# A minibinder against a Myxococcaceae sigma-70 region 4 protein

A tryptophan on one of the target's helices is the landmark of this site, with polar and nonpolar binder side chains gathered around its ring. The target is an RNA polymerase sigma factor 70 region 4 type 2 domain-containing protein from Myxococcaceae, and the sequence may cover only one domain.

Target sequence: MTASVPDVARLSPEALSEALRALEPRTAAVLVRRLVERRPQAECAAWYGISSDAFSVLLLRSAVALARQLGQPARSPESPEEATAWERMLAMAVEKDTAPVPVPLAPVAWLCRRMHALGPEVEAALDKAAQADADSPGRAREEWLRRLAVAALLALTAWLYWSRPPEPEPRPERRMRSPERR

Starting minibinder, 74 residues: SLKQEKIEFLFLVFDRAQAILFNMIEANEAAADASGDSEEVARLERNIDTLYGFSRTFNEIYRAILPGLEALPD

Modelled complex:
């Protein structure tokens, strides 16, 4: 037996947070919502205004990018049928620890499960890193402008929402009101 | 590039706004789960519906703006 212990088993919340910060912001956001904040898939889909199936596509793409950022084996699907299967299997693997995953997807799935399991710790590491960046004097103006932009967007959204005739829409499949286990 | 920086800034603004809305949704859901008063639960559920409506409106705004930014020259 010449194989060493896989590096993935030793990934810390700090290492995961560094990898997330190195990814493109849109890619990182997908992973943070689903894995770090542990939001249900339907809620994550609602966050971006897409179907649950479309979110599964983004999740797989983002998870492969994360695995590559961390130097883990991560091949792309070789056919449209394999891609569709992997999207569904990864979504299930995040939802249930026991869901089966094909061997080529296993490192990616394990990484997602690891991040999901360490969600609060990764979130804390991300907050710590963001705090260190905010201590720069030149960044205070940028942060103030961002906060102003968010406030303006919230005000515009409220105005647009109430200016339209109400349209009843069903909620997405949402987070269970109680923990999965009681 | 400057164009990509503007697109990333827009994304971060919209994503931060969604985070605020979904944190409010979560707070109302938690309050509804803890409440034994059916009238209070009904009110909290209406709040949640309104917040989801805001979230959908955010996505409409983002989708209206983003292609225009992506079409601009560098």
């Amino acid at each position: 037996m010449t194989a060493s212990v896989p590096d993935v088993a030793r990934l810390s919340p700090e290492a995961l947070s560094e990898a997330l910060r190195a990814l493109e912001p849109r890619t990182a956001a997908v992973l943070v919502r689903r894995l770090v904040e542990r939001r249900p898939q339907a809620e994550c889909a609602a966050w971006y205004g897409i179907s649950s199936d479309a979110f599964s596509v983004l999740l797989l793409r983002s998870a492969v990018a994360l695995a590559r950022q961390l130097g883990q084996p991560a091949r792309s699907p070789e056919s449209p049928e394999e891609a569709t299967a992997w999207e569904r299997m990864l979504a299930m693997a995040v939802e249930k620890d026991t869901a089966p995953v094909p061997v080529p997807l296993a490192p990616v799935a394990w990484l997602c499960r690891r991040m999901h399991a360490l969600g609060p710790e990764v979130e804390a590491a991300l907050d710590k890193a963001a705090q260190a960046d905010a201590d720069s004097p030149g960044r205070a103006r940028e942060e103030w402008l961002r906060r102003l932009a968010v406030a303006a967007l919230l005000a515009l959204t409220a105005w647009l929402y109430w200016s339209r005739p109400p349209e009843p829409e069903p909620r997405p499949e949402r987070r269970m009101r109680s923990p999965e286990r009681r | 590039s400057l164009k990509q920086e503007k697109i990333e800034f827009l994304f971060l603004v919209f994503d931060r706004a969604q985070a605020i809305l979904f944190n409010m949704i979560e707070a109302n859901e938690a309050a509804a789960d803890a409440s034994g008063d059916s009238e209070e639960v009904a009110r909290l559920e209406r709040n949640i519906d309104t917040l989801y409506g805001f979230s959908r409106t955010f996505n409409e705004i983002y989708r209206a703006i983003l292609p225009g930014l992506e079409a601009l020259p560098d």

The binder's first helix lies against that tryptophan, Trp47, and nearby target residues Tyr48, Arg33 and Arg39. Both binder helices meet a largely hydrophobic helical stretch of the target from Leu145 to Trp162, and the second also reaches the loop beyond it. All structures and outcomes here come from prediction, and none has been measured.

## The hydrophobic target helix and its surroundings

The first design, Arg16Asp/Thr50Ala, edits both binder helices and is predicted to bind far better than the start. Binder Arg16 forms a salt bridge with target Glu143, but also lies against the like-charged Arg146. Asp16 pairs with that arginine instead. Ala50 gives up most of the threonine's contact with target Tyr161, and binder Asn23 loses its hydrogen bond to target Arg39. Turning repulsion into attraction plausibly explains the gain, though neither edit is tested alone. Both carry forward in the current lead.

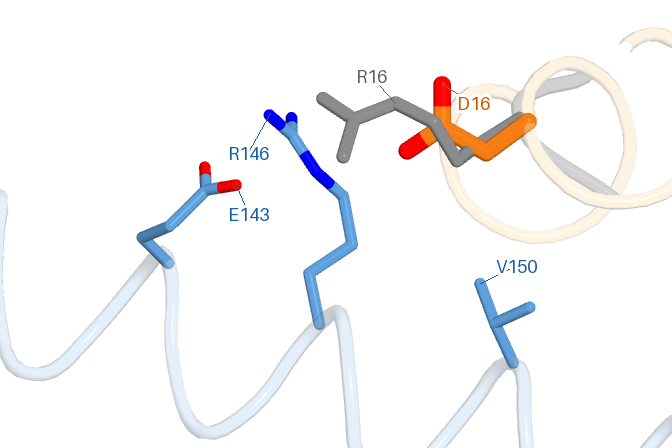
Arg16Asp beside target Glu143, Arg146 and Val150, with the old side chain gray, the new one orange and target residues blue. These views use one predicted model apiece and draw its polar contacts as dashes; the discussion ignores those that don't recur across predictions.

Phe14Tyr, in the first helix, is predicted to be neutral. The phenylalanine only grazes target Leu153, whereas the tyrosine rests against target Tyr48 and hydrogen bonds to the Trp47 backbone. The new bond may merely repay the cost of taking a hydroxyl out of water. The current lead stays.

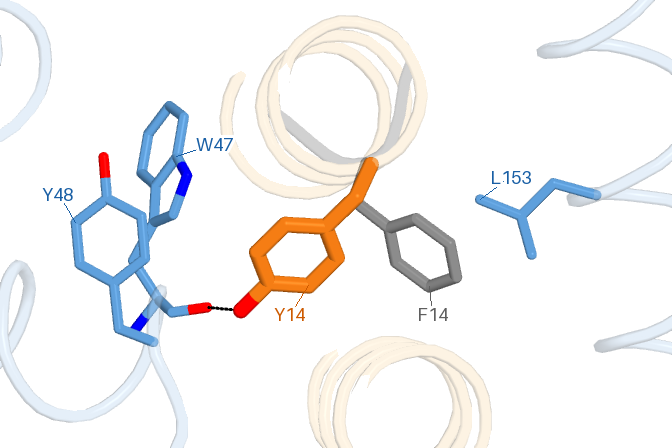
Phe14Tyr with target Trp47, Tyr48 and Leu153.

Further along that helix, Ile20Val is predicted to be harmless. Isoleucine just reaches target Val150 and Leu154, and the shorter valine has no lasting contact, so there seems to be little packing to lose. The edit is not kept.

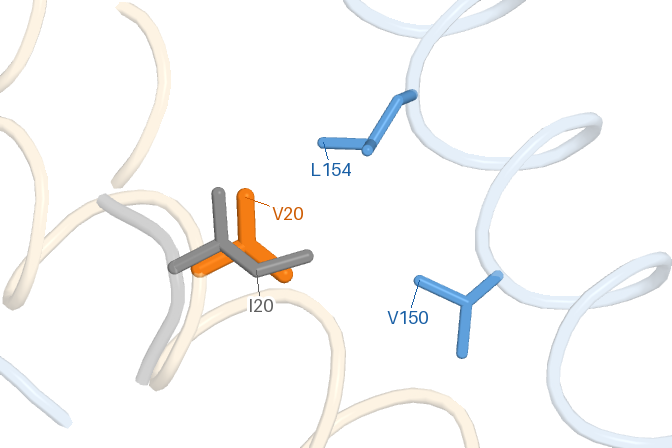
Ile20Val near target Val150 and Leu154.

Asp16Tyr/Asp49Gln is predicted to bind far worse than the current lead. Tyr16 lies against target Val150 but cannot replace the salt bridge to Arg146. On the second helix, Gln49 only brushes target Arg171, with which the aspartate pairs. Binder Asp33 also loses its bridge to target Arg177. Lost charge pairing is a likely cause, but the cost cannot be divided between the edits, and both are dropped.

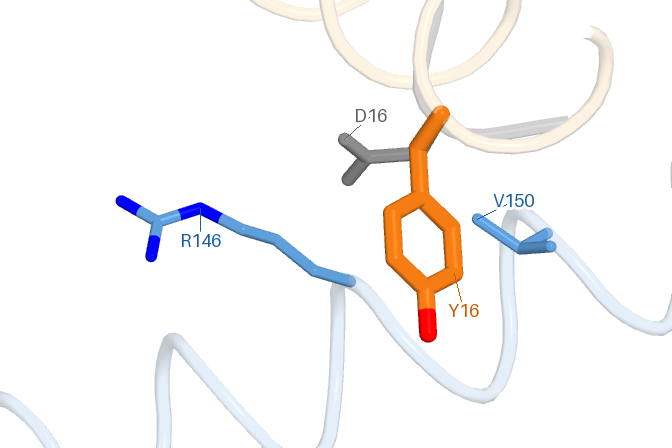
Asp16Tyr with target Arg146 and Val150.

With Phe54Leu, in the second helix, the design is level with the current lead by the score. Leucine covers the same target residues as phenylalanine, Thr157, Ala158 and Tyr161, which suggests that this patch accepts hydrophobic bulk without an aromatic ring. Phe54 remains.

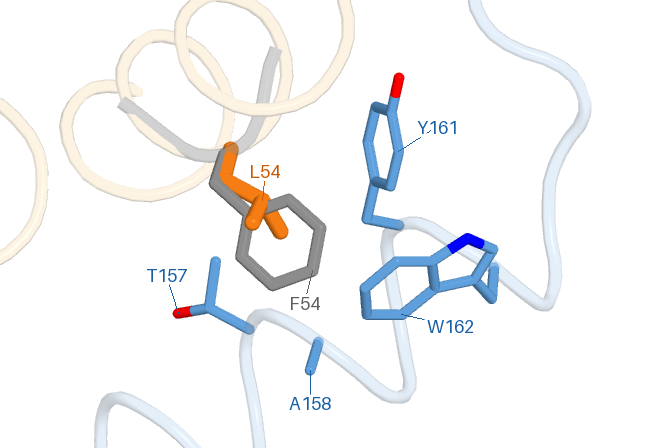
Phe54Leu against target Thr157, Ala158, Tyr161 and Trp162.

One turn along, Phe58Asn is predicted to be beneficial. The phenylalanine spans target Leu153, Leu154 and Thr157, while asparagine touches only Leu153, so the local contacts do not explain the gain. Elsewhere, binder Leu12 gains contact with target Pro25 and Arg146, and binder Val13 with target Leu153. A smaller residue may let the first helix settle closer. This design becomes the current lead.

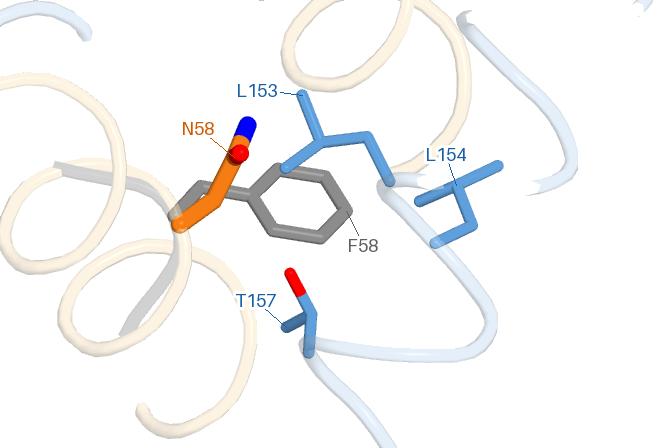
Phe58Asn with target Leu153, Leu154 and Thr157.

## The surfaces around target Arg39 and Arg26

Glu26Asp, in the binder's first helix, is predicted to be neutral. Either acid forms a salt bridge with target Arg39 while sitting near the like-charged Glu43. The aspartate also pairs with target Arg174, as does binder Glu29, but these additions bring no advantage, perhaps because water competes for such charges. Glu26 stays.

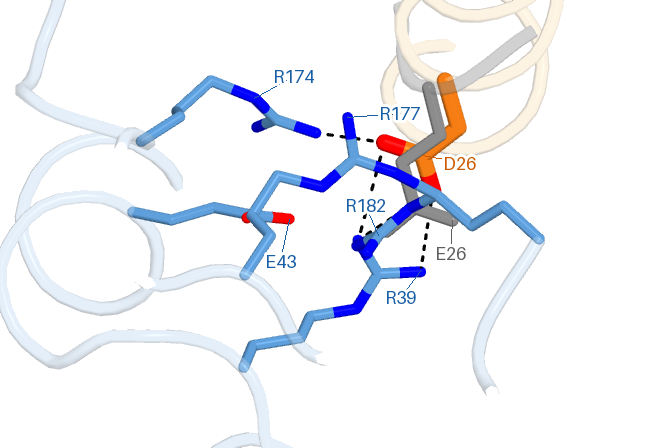
Glu26Asp among target Arg39, Glu43, Arg174, Arg177 and Arg182.

Shortening two first-helix acids together, Glu8Asp/Glu26Asp, gives a design predicted to bind about as well as the current lead. Binder Asp8 keeps the contact with target Pro25 and gains a bridge to target Arg26, but comes close to target Glu24, so attraction and repulsion may cancel. Binder Asp26 preserves the pairing with target Arg39. Neither edit is kept.

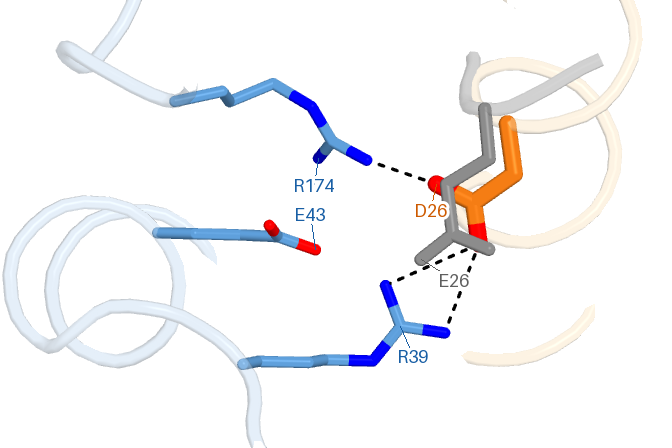
Glu26Asp with target Arg39, Glu43 and Arg174.

Tyr62Gln, in the second helix, is predicted to be deleterious. The tyrosine hydrogen bonds to target Arg26, whereas glutamine finds no stable partner, probably because it lacks the reach. Binder Leu12 and Phe14 also lose contact with target Pro25 and Tyr48, respectively. New contacts, including a bridge from binder Glu70 to target Arg26, apparently do not compensate. The current lead keeps Tyr62.

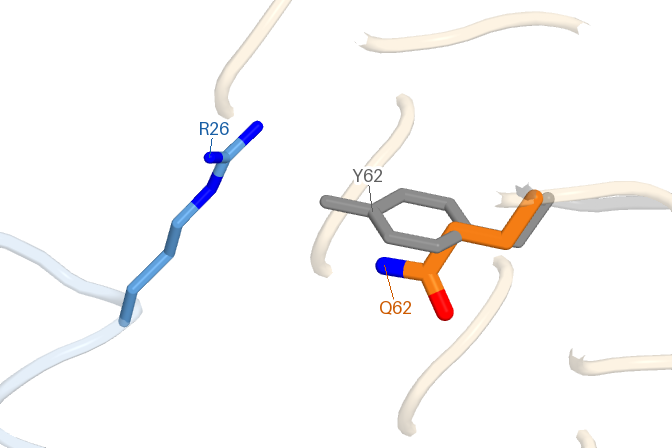
Tyr62Gln beside target Arg26.

Near the start of the first helix, Glu8Asn is predicted to be harmless. Both side chains rest on target Pro25, a contact that appears to need no charge. The current lead is unchanged.

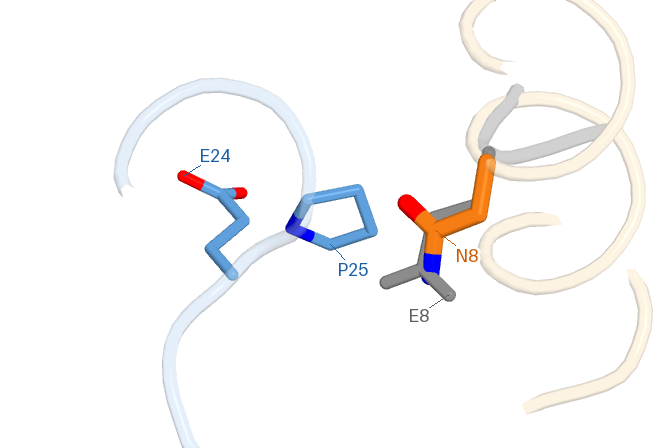
Glu8Asn with target Glu24 and Pro25.

## The target's loops and the rim around Trp47

Arg56Met, in the second helix, ties with the current lead by the score. The arginine scarcely meets target Glu167, while methionine lies against Pro166 and Glu169 of the same stretch. Packing may be worth little there if the segment is mobile. The edit is not carried forward.

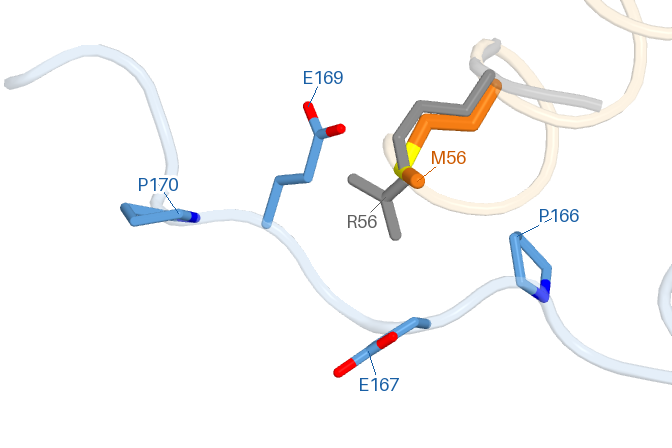
Arg56Met near target Pro166, Glu167, Glu169 and Pro170.

The combination Phe14Tyr/Glu26Asp is predicted to be neutral. Binder Phe14 already contacts target Tyr48 in the current lead, and tyrosine simply does the same, while Asp26 maintains the bridge to target Arg39. Binder Asn59 loses its contacts with target Trp47 and Tyr48 at no evident net cost. Both edits are left out.

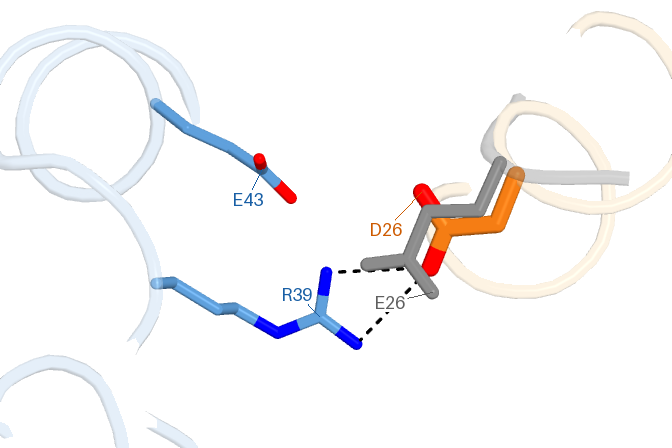
Glu26Asp beside target Arg39 and Glu43.

Leu12Glu/Glu26Asp is predicted to bind no better or worse than the current lead. Binder position 12 exchanges packing against target Pro25 and Arg146 for a salt bridge to Arg146, and Asp26 again pairs with target Arg39. The exchange may be an even one, particularly as binder Asp16 already offers Arg146 a countercharge. The current lead stands.

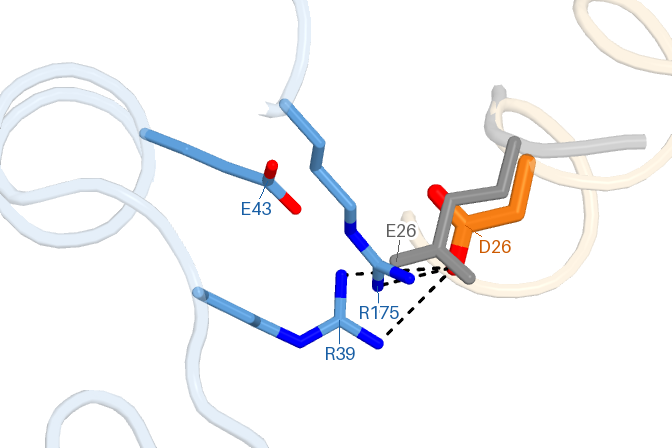
Glu26Asp with target Arg39, Glu43 and Arg175.

Adding a hydroxyl on the first helix, Phe22Tyr, is predicted to be harmless. Either ring lies against target Glu43 and Trp47, although tyrosine loses the contact with Ala46. The preserved aromatic packing probably accounts for the tolerance, and Phe22 is retained.

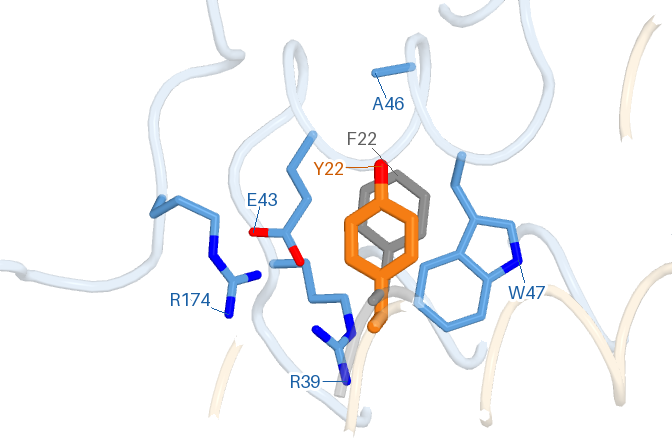
Phe22Tyr among target Arg39, Glu43, Ala46, Trp47 and Arg174.

Glu45Arg/Asn59Asp, both on the second helix, is inferior by the score. Binder Glu45 forms a salt bridge with target Arg171, whereas Arg45 carries the same charge as that partner and makes no lasting contact. Asp59 trades asparagine's contacts with target Tyr48 and the Trp47 backbone for a hydrogen bond to the Gly49 backbone. The charge reversal is a reasonable suspect, since an earlier design tolerates losing those Asn59 contacts, but the new charge at 59 could also be costly. Neither edit is isolated, and neither is kept.

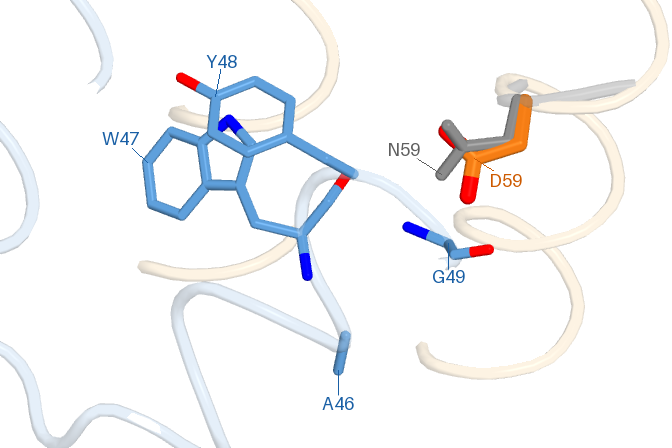
Asn59Asp with target Ala46, Trp47, Tyr48 and Gly49.

Lengthening a second-helix acid, Asp49Glu, is predicted to be neutral. In the current lead the aspartate only skims target Arg171, and glutamate engages it no more firmly despite its extra reach. Asp49 stays.

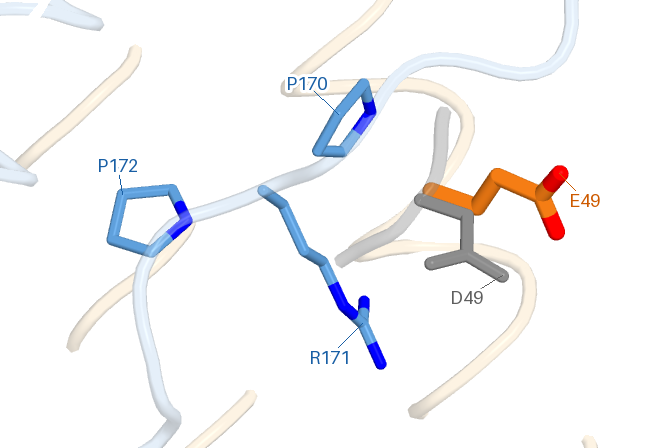
Asp49Glu near target Pro170, Arg171 and Pro172.

Arg63Met, further along that helix, is predicted to bind about as well as the current lead. The arginine hydrogen bonds to the backbone of target Tyr48 and Gly49, while methionine has no persistent contact. The contacts do not explain why this loss is tolerated. The edit is not adopted.

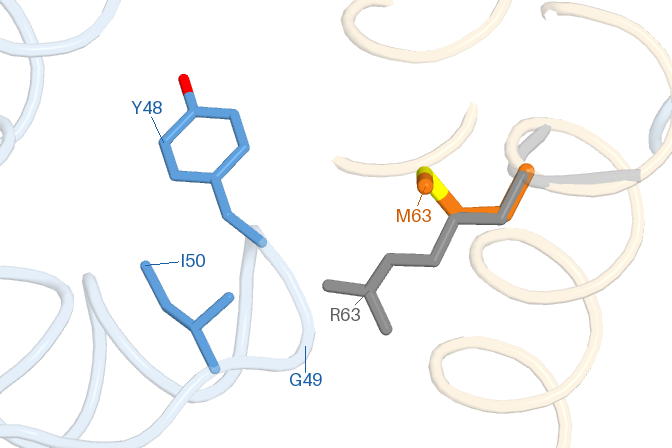
Arg63Met beside target Tyr48, Gly49 and Ile50.

## The whole interface

The best design overall is Arg16Asp/Thr50Ala/Phe58Asn. It is predicted to bind far better than the start, and its interface is modelled with confidence.

Final sequence: SLKQEKIEFLFLVFDDAQAILFNMIEANEAAADASGDSEEVARLERNIDALYGFSRTNNEIYRAILPGLEALPD

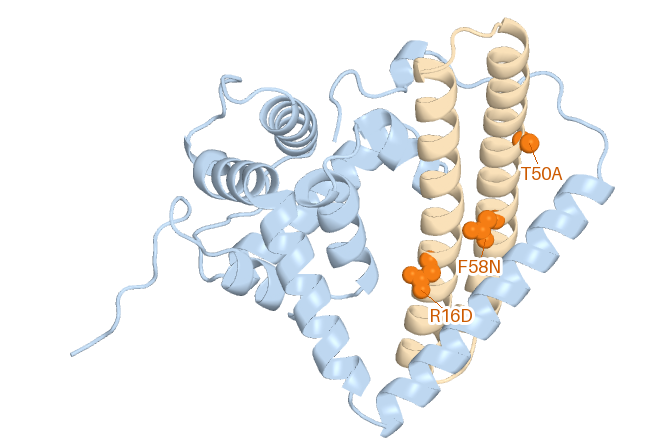
The final complex, with the target pale blue, the binder pale orange and the side chains that differ from the start as orange spheres.

The predictions favor a binder that offers acids to this target's arginines: Asp16 facing target Arg146, Glu45 facing target Arg171, and either acid at binder position 26 facing target Arg39. The evidence for positions 16 and 45 comes from paired edits. They also favor tyrosine over glutamine at binder position 62, where it reaches target Arg26, and the small, polar asparagine over phenylalanine at 58.

Around target Trp47 and Tyr48, the modelled interface rests on binder Phe11, Asp15, Gln18 and either aromatic ring tried at 22. Along the hydrophobic target helix it uses binder Phe9, Val13, Ile61 and phenylalanine or leucine at 54. Of these positions only 22 and 54 are varied, so the roles of the others are inferred from the structure.

Binder positions 8, 14, 20, 56 and 63 tolerate the substitutions tried, and added contacts alone do not ensure a predicted gain. The predictions argue against placing positive charge opposite target Arg146 or Arg171, removing the acids that pair with them, or giving up the tyrosine's hydrogen bond to target Arg26.